User: The target is an antibiotic biosynthesis monooxygenase: MVIVAGHITVNPQQRDSYLAGCVSIVEQARQTDGCLDFAITADLLDSDRVNIFERWESQTAVESFRNSGPSEDQSSAILSASVTEYDIASTRPLTDDGTA

The starting design is a 77-residue minibinder: RREIRRQARELRRLARERAEHEAIIAQLRRIGRDAGLEREADRAERLIRRGGGSMSWWYIFIILAQFLTDLRRKLAQ

Backbone model:
Amino acid sequence: MVIVAGHITVNPQQRDSYLAGCVSIVEQARQTDGCLDFAITADLLDSDRVNIFERWESQTAVESFRNSGPSEDQSSAILSASVTEYDIASTRPLTDDGTA
Amino acid sequence: RREIRRQARELRRLARERAEHEAIIAQLRRIGRDAGLEREADRAERLIRRGGGSMSWWYIFIILAQFLTDLRRKLAQ
Repeated sequence: MVIVAGHITVNPQQRDSYLAGCVSIVEQARQTDGCLDFAITADLLDSDRVNIFERWESQTAVESFRNSGPSEDQSSAILSASVTEYDIASTRPLTDDGTA
Repeated sequence: RREIRRQARELRRLARERAEHEAIIAQLRRIGRDAGLEREADRAERLIRRGGGSMSWWYIFIILAQFLTDLRRKLAQ
């Protein structure tokens, strides 16, 4: 399981427009085989910050999405990035689903 | 330095214009040599090359923005 997480910064006056342009990226990712979670979200406190969270079944799944390229692209607005890919050895649910 | 800042602006221009990946990689390597960021430039190059020329420009811009963030930190020291 692979997690890709971090943040980017954009001009705060352009953040809403940037996020609107990301809708197709999120839609494509969530429809991709092996995508477990995909979110691009406005930071609650910092008006220039956009948080990124992706969770994929495998490295092959995330690379397949990366190489499929969306037809529309809002990438030119990114001023800085700090995004990391994590190879996850184990997971433990924080919440019990209560099926017992 | 001013020269490295010009090189960084050229990298941004190449990306904005959707230049060939080899031109972007050549510019990354030039900045890496001149700014002492060879490891960071090599990492960015490997990521872009793993896409085989088909990597989404959204990811390419994130990779480049991360490299340029590292550059800004280096120049501020």

Where do they meet?

Reply: Mostly along the binder's fourth helix. Its Trp58 sits among target Ile25, Phe38, Ile40 and Ile52 and hydrogen-bonds to target Tyr18, while later turns follow the target strand from Leu79 to Val83. The preceding binder loop meets target Arg66 and Asn67. All structures and binding effects here are computed, and would need experiments to confirm them.

User: The first step makes the binder mutations Tyr59→Asp and Gln66→Asn. Which is predicted to bind more strongly, variant or start?

Reply: In the fourth helix, Tyr59 hydrogen-bonds to target Glu54 and rests on Phe65 and Arg66; binder Gln66 meets target Ala81 and the Val83 backbone. The start is predicted to be far stronger. The variant has no reliable pose, perhaps because a small acid cannot replace the ring.

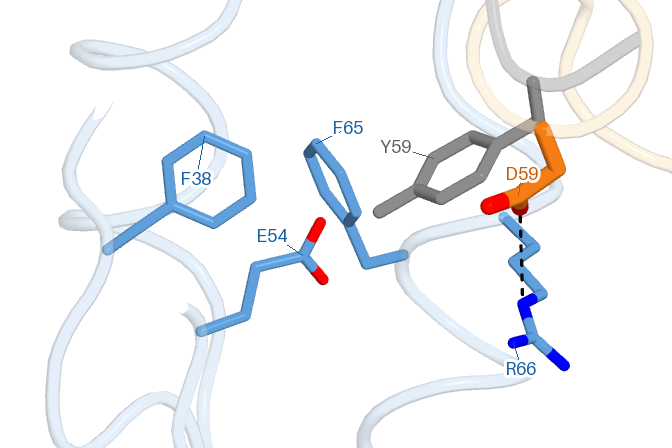
Tyr59→Asp near target Glu54, Phe65 and Arg66, with the old side chain gray, the new one orange and target residues blue. Each close-up shows one of several predicted models, with close polar atoms joined by dashes; the discussion ignores those that don't recur across predictions.

User: Gain, loss or no change from Tyr59→Ile with Gln66→Asn, replacing the same residues?

Reply: A predicted loss. Ile59 keeps target Arg66 but not Glu54 or Phe65, and binder Trp58 leaves target Ile52. Asn66 adds a hydrogen bond to the target's Ser82 backbone, which apparently does not compensate.

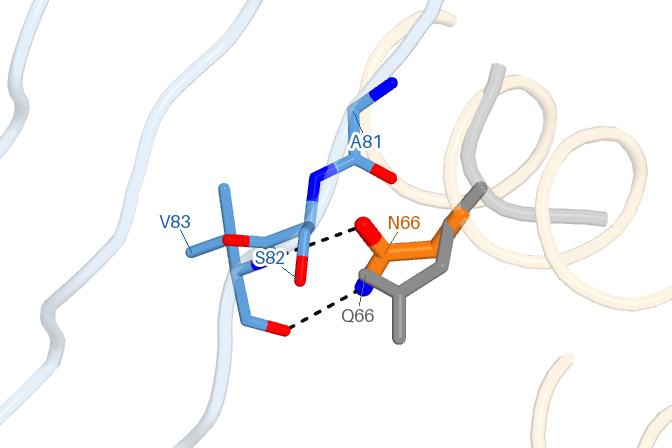
Gln66→Asn beside target Ala81, Ser82 and Val83.

User: How do Phe61→Tyr and Thr69→Val, in the same helix, change predicted affinity?

Reply: Phe61 lies against target Ser75 and Ser76, and Thr69 hydrogen-bonds to the target's Ala81 backbone. The pair is predicted to lower affinity. Tyr61 retains only target Ser75, while Val69 touches target Ser80. Valine lacks the hydroxyl for that hydrogen bond, which may contribute.

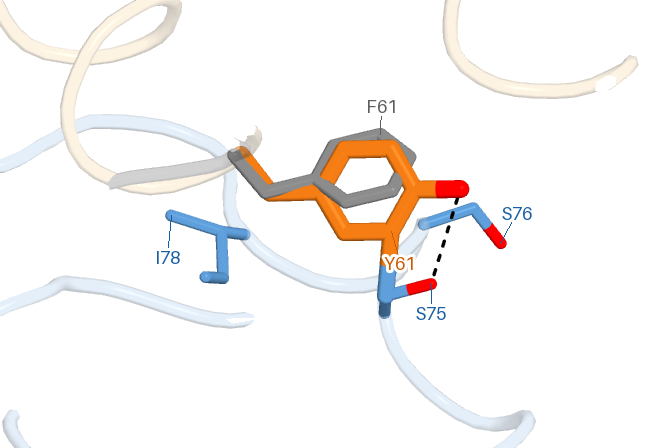
Phe61→Tyr with target Ser75, Ser76 and Ile78.

User: Where does a variant with Met55→Tyr, Phe61→Ser and Gln66→Gly stand?

Reply: Loop residue Met55 only grazes target Arg66 and Asn67; the other two have the contacts already described. The variant is predicted to be ahead and becomes the working design. Tyr55 hydrogen-bonds to target Glu63 and lies against Glu63, Arg66 and Asn67. Ser61 keeps target Ser75, Gly66 hardly reaches target Ala81, and binder Tyr59 loses target Glu54 and Phe65. The new loop contacts may outweigh those losses, though no mutation is isolated.

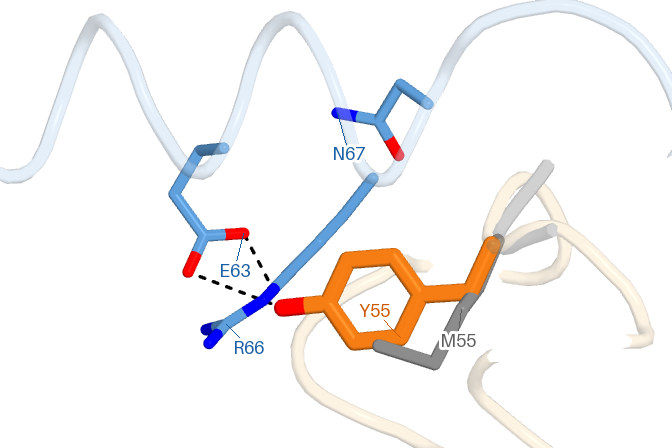
Met55→Tyr beside target Glu63, Arg66 and Asn67.

User: What is the verdict on Arg50→Gln, Ser56→Thr and Thr69→Asn?

Reply: Arg50, in the third helix, forms salt bridges with target Glu63 and Glu85. Loop residue Ser56 bonds backbone to backbone with target Arg66, and Thr69 holds target Ser80 and Ala81. The prediction is strongly unfavourable, with no dependable pose. Removing a positive charge beside two acids is one plausible cause.

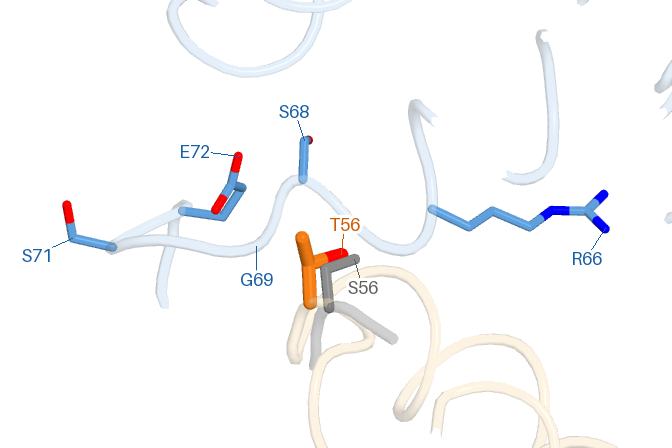
Ser56→Thr near target Arg66, Ser68 and Gly69.

User: Rank Arg18→Glu, Arg50→Phe, Ser56→Glu and Arg72→Asp together against the working design.

Reply: Arg18 skims the target's Ser71 to Asp73 loop, Arg72 hydrogen-bonds to the target's Leu79 backbone, and Arg50 and Ser56 sit as before. The working design is predicted to bind far more strongly. The variant cannot be placed with confidence; losing arginines and adding acids probably suits this acidic surface poorly.

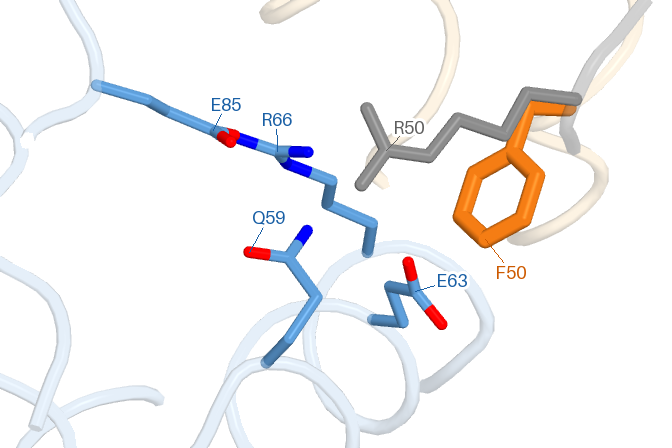
Arg50→Phe with target Glu63, Arg66 and Glu85.

User: Gain, loss or no change from Ala15→Met, Ser54→Gly, Tyr55→Lys and Ile62→Tyr?

Reply: Ala15, in the first helix, brushes target Ser75. Ser54 touches target Asn67, Tyr55 covers target Glu63, Arg66 and Asn67, and Ile62 rests on target Val83. A loss is predicted, and the binder shifts. Lys55 pairs with target Glu85 and Tyr62 adds target Ile8, Ile52 and Ile78, while Met15 and Gly54 make little contact. However, Arg50 loses its bridge to target Glu63 and Ser56 its backbone bond to target Arg66, so the new contacts may cost better ones.

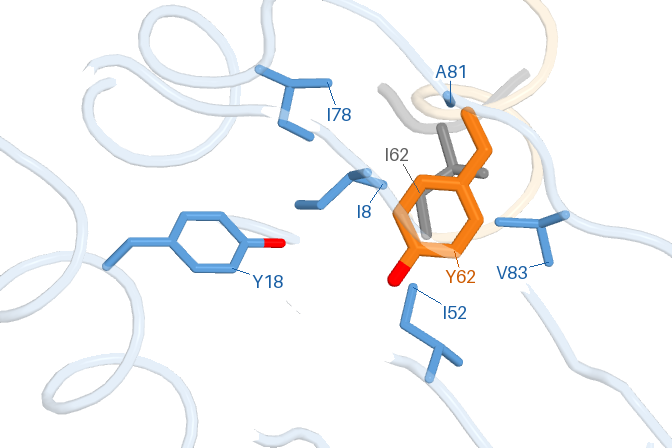
Ile62→Tyr among target Ile8, Ile52, Ile78 and Val83.

User: Where do Ser54→Phe, Tyr59→Thr and Arg72→Lys leave the design?

Reply: The old residues contact target Asn67, Arg66 and the Leu79 backbone, respectively. The variant falls far behind in predicted binding and has no trustworthy pose. Added bulk in the loop, the missing ring at 59 or lysine's shorter reach could each matter.

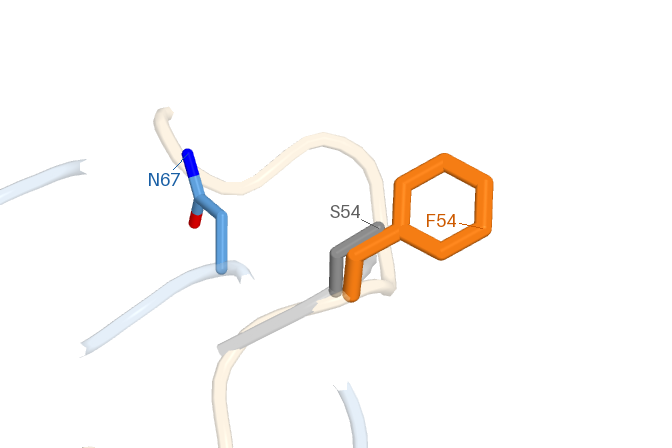
Ser54→Phe beside target Asn67.

User: What verdict goes to Arg50→Lys, Tyr59→His, Ala65→Pro and Thr69→Ile?

Reply: Ala65 nestles against target Ile78 and Ser80; the others hold the target's two glutamates, Arg66 and the Ala81 backbone. The computed effect is very unfavourable, leaving no credible pose. Proline tends to break helices, making it a suspect, but the other mutations cannot be cleared.

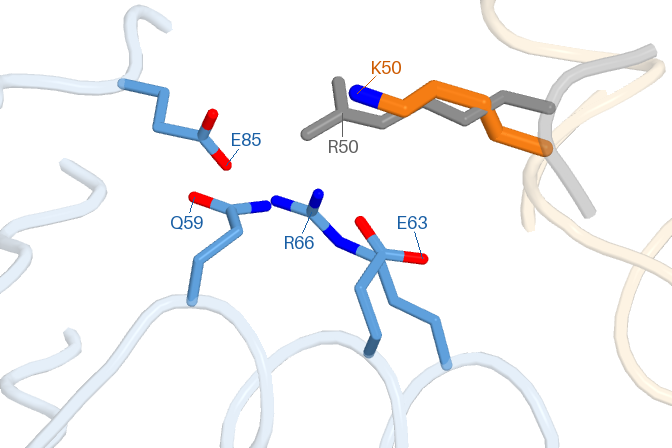
Arg50→Lys, with the variant laid onto the earlier design's pose, near target Glu63, Arg66 and Glu85.

User: How do Tyr59→Asn, Ile62→Leu and Arg72→Leu affect computed affinity?

Reply: These fourth-helix positions meet target Arg66, Val83 and Leu79, respectively. Predicted affinity drops sharply, and the new contacts are too uncertain to read. Leucine's side chain cannot supply arginine's hydrogen bond, and asparagine offers less surface than tyrosine, so several supports may fail together.

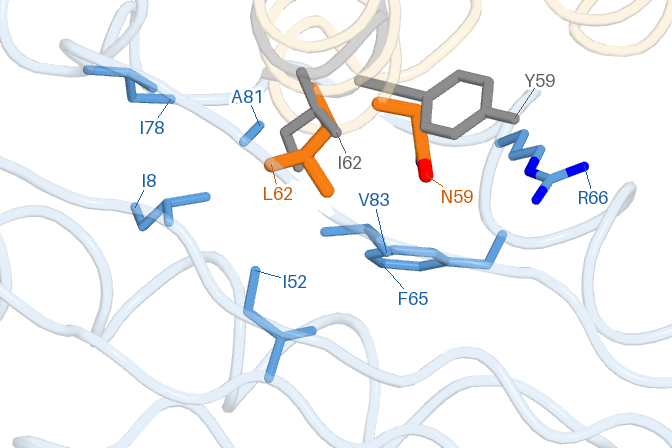
Ile62→Leu and Tyr59→Asn near target Ile52, Arg66 and Val83.

User: Rank Tyr59→Phe alone against the working design.

Reply: Tyr59 leans on target Arg66, no longer bonding to Glu54. The variant is predicted to be stronger and becomes the working design. Phe59 keeps that contact, and binder Arg16 now reaches target Ser76. The ring seems to be the useful part: an unpartnered hydroxyl can be costly to withdraw from water.

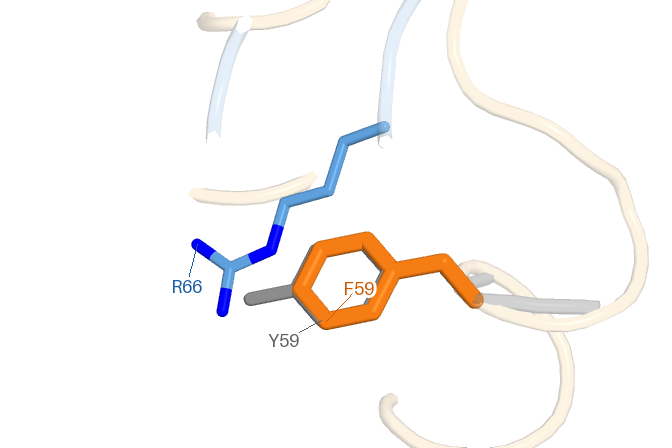
Tyr59→Phe beside target Arg66.

User: Gain, loss or no change from Arg18→Met?

Reply: In the working design, this loop arginine forms a salt bridge with target Asp73 and a hydrogen bond to the Ser71 backbone. The prediction is a loss. Met18 merely grazes target Glu72, suggesting that this acidic loop rewards charge and hydrogen bonding over a long nonpolar chain.

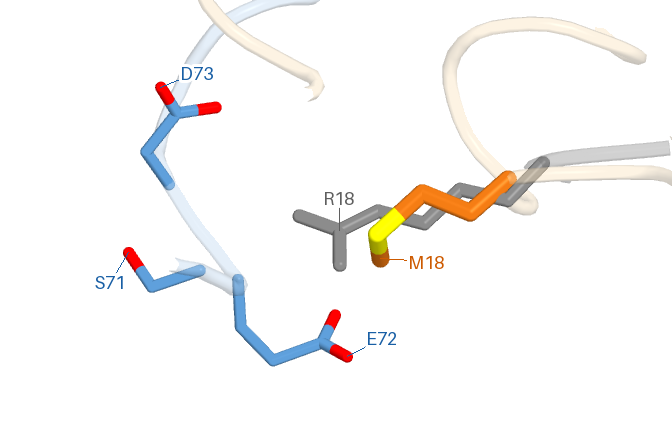
Arg18→Met with target Ser71, Glu72 and Asp73.

User: How does Ile62→Tyr by itself change modelled affinity?

Reply: Ile62 still rests on target Val83. The mutation is predicted to lower affinity greatly. Tyr62 trades that contact for target Ile52 and Ile78. Despite some gains elsewhere, binder Trp58 loses its hydrogen bond to target Tyr18, and binder Tyr55 leaves target Asn67. The larger ring probably unsettles its neighbours, consistent with the shifted pose when it appeared earlier.

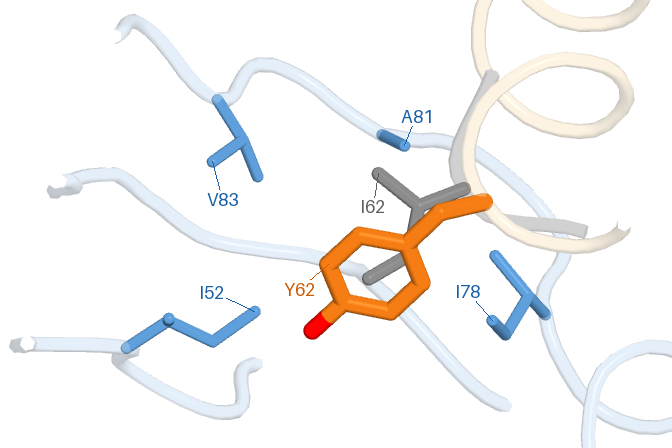
Ile62→Tyr near target Ile52, Ile78, Ala81 and Val83.

User: Where does Trp58→Asn with Phe59→Glu stand?

Reply: Trp58 bonds to target Tyr18 and sits against Ile25, Phe38 and Ile40, while Phe59 covers target Arg66. Modelled binding is far behind the working design, with no convincing placement. Smaller polar side chains presumably leave the hydrophobic patch unfilled.

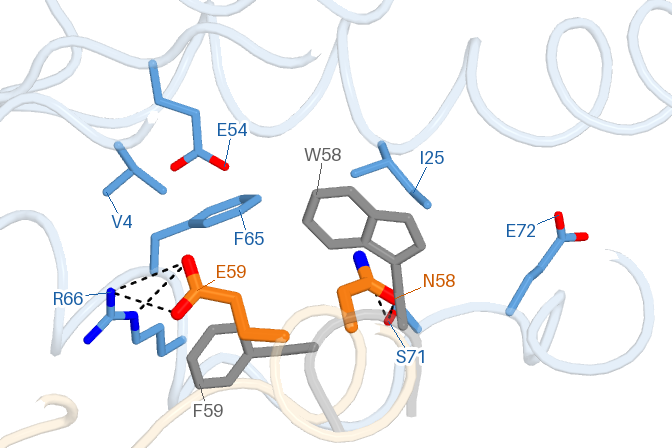
Trp58→Asn and Phe59→Glu near target Ile25, Glu54, Phe65 and Arg66.

User: What is the verdict on Gln27→Leu and Ser54→Gly?

Reply: Gln27, in the second helix, has no lasting target contact, and Ser54 touches target Asn67. The prediction is favourable, so both mutations join the working design. Leu27 stays off the interface and Gly54 only skims target Arg66 and Asn67, so contacts do not explain the gain. Glycine might ease the loop's turn, or leucine steady the helix.

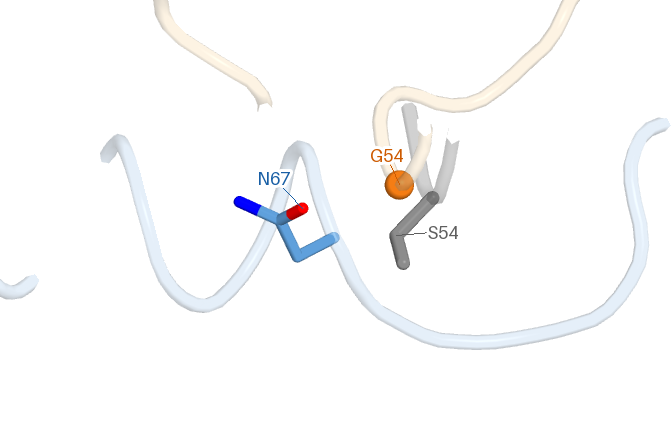
Ser54→Gly beside target Asn67.

User: Which is predicted to bind more strongly, the working design or one with Arg1→Ser, Asp42→Arg, Gly53→Glu and Ser56→Asp?

Reply: Only Ser56 consistently engages the target, through its backbone bond with Arg66. The variant is predicted to be stronger, and all four mutations are kept. Asp56 preserves that bond and also presses against target Arg66 and Pro70; the others still make no steady contact. An acid may suit the nearby arginine, but its share of the gain is unknown.

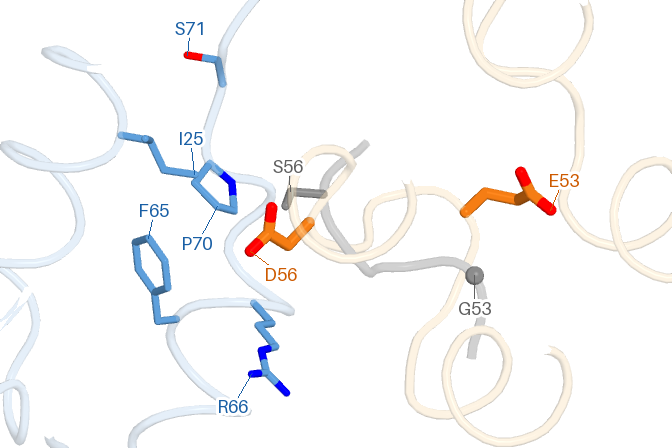
Ser56→Asp and Gly53→Glu, shown with target Phe65, Arg66 and Pro70.

User: Gain, loss or no change from Asp56→Asn, Ile62→Lys, Gly66→Lys and Arg72→Lys?

Reply: Asp56 sits as just described, and the other three follow the target strand at Val83, Ala81 and Leu79, Gly66 only faintly. A large loss is predicted, without a reliable pose. Placing a charge on the hydrophobic surface facing position 62 is one likely contributor.

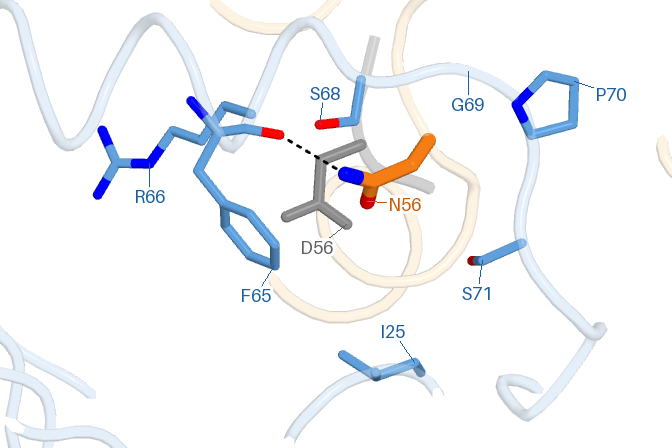
Asp56→Asn near target Phe65, Arg66 and Pro70.

User: Which design is best overall?

Reply: The working design that gained Ser1, Arg42, Glu53 and Asp56, on top of Leu27, Gly54, Tyr55, Phe59, Ser61 and Gly66. Its interface is confidently modelled, and its predicted binding is far better than the start's.

Its sequence is: SREIRRQARELRRLARERAEHEAIIALLRRIGRDAGLEREARRAERLIRRGGEGYDWWFISIILAGFLTDLRRKLAQ

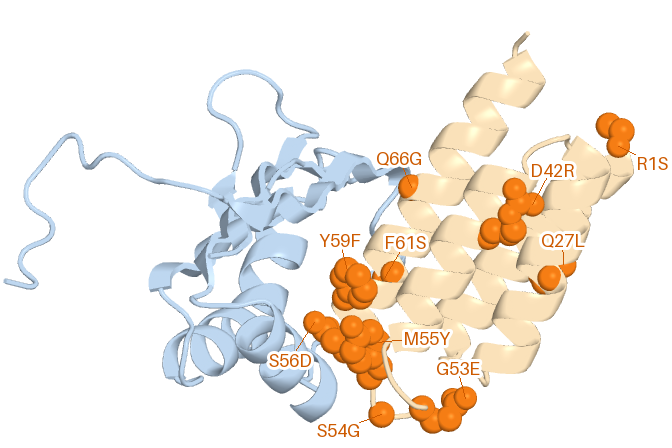
The whole complex, with the target pale blue, the binder pale orange and side chains that differ from the start as orange spheres.

User: What does this target want from a binder?

Reply: The predictions favor a hydrophobic centre: Trp58 against target Ile25, Phe38 and Ile40 and bonded to Tyr18; Phe59 on target Arg66; and Ile62 on target Val83. Along the target's Ile78 to Ala81 stretch, the best design keeps small Ala65, with Thr69 and Arg72 hydrogen-bonding to the backbone.

At the edges, they favor positive Arg18 and Arg50 facing target acids, and a loop carrying Gly54, Tyr55 and Asp56 around target Arg66. Small residues are tolerated at binder positions 61 and 66.

Single mutations support phenylalanine over tyrosine at 59 and argue against tyrosine at 62 or methionine at 18. Less certainly, combined mutations argue against losing the rings at 58 and 59, putting a charge at 62 or proline at 65, and replacing Arg50, Thr69 or Arg72.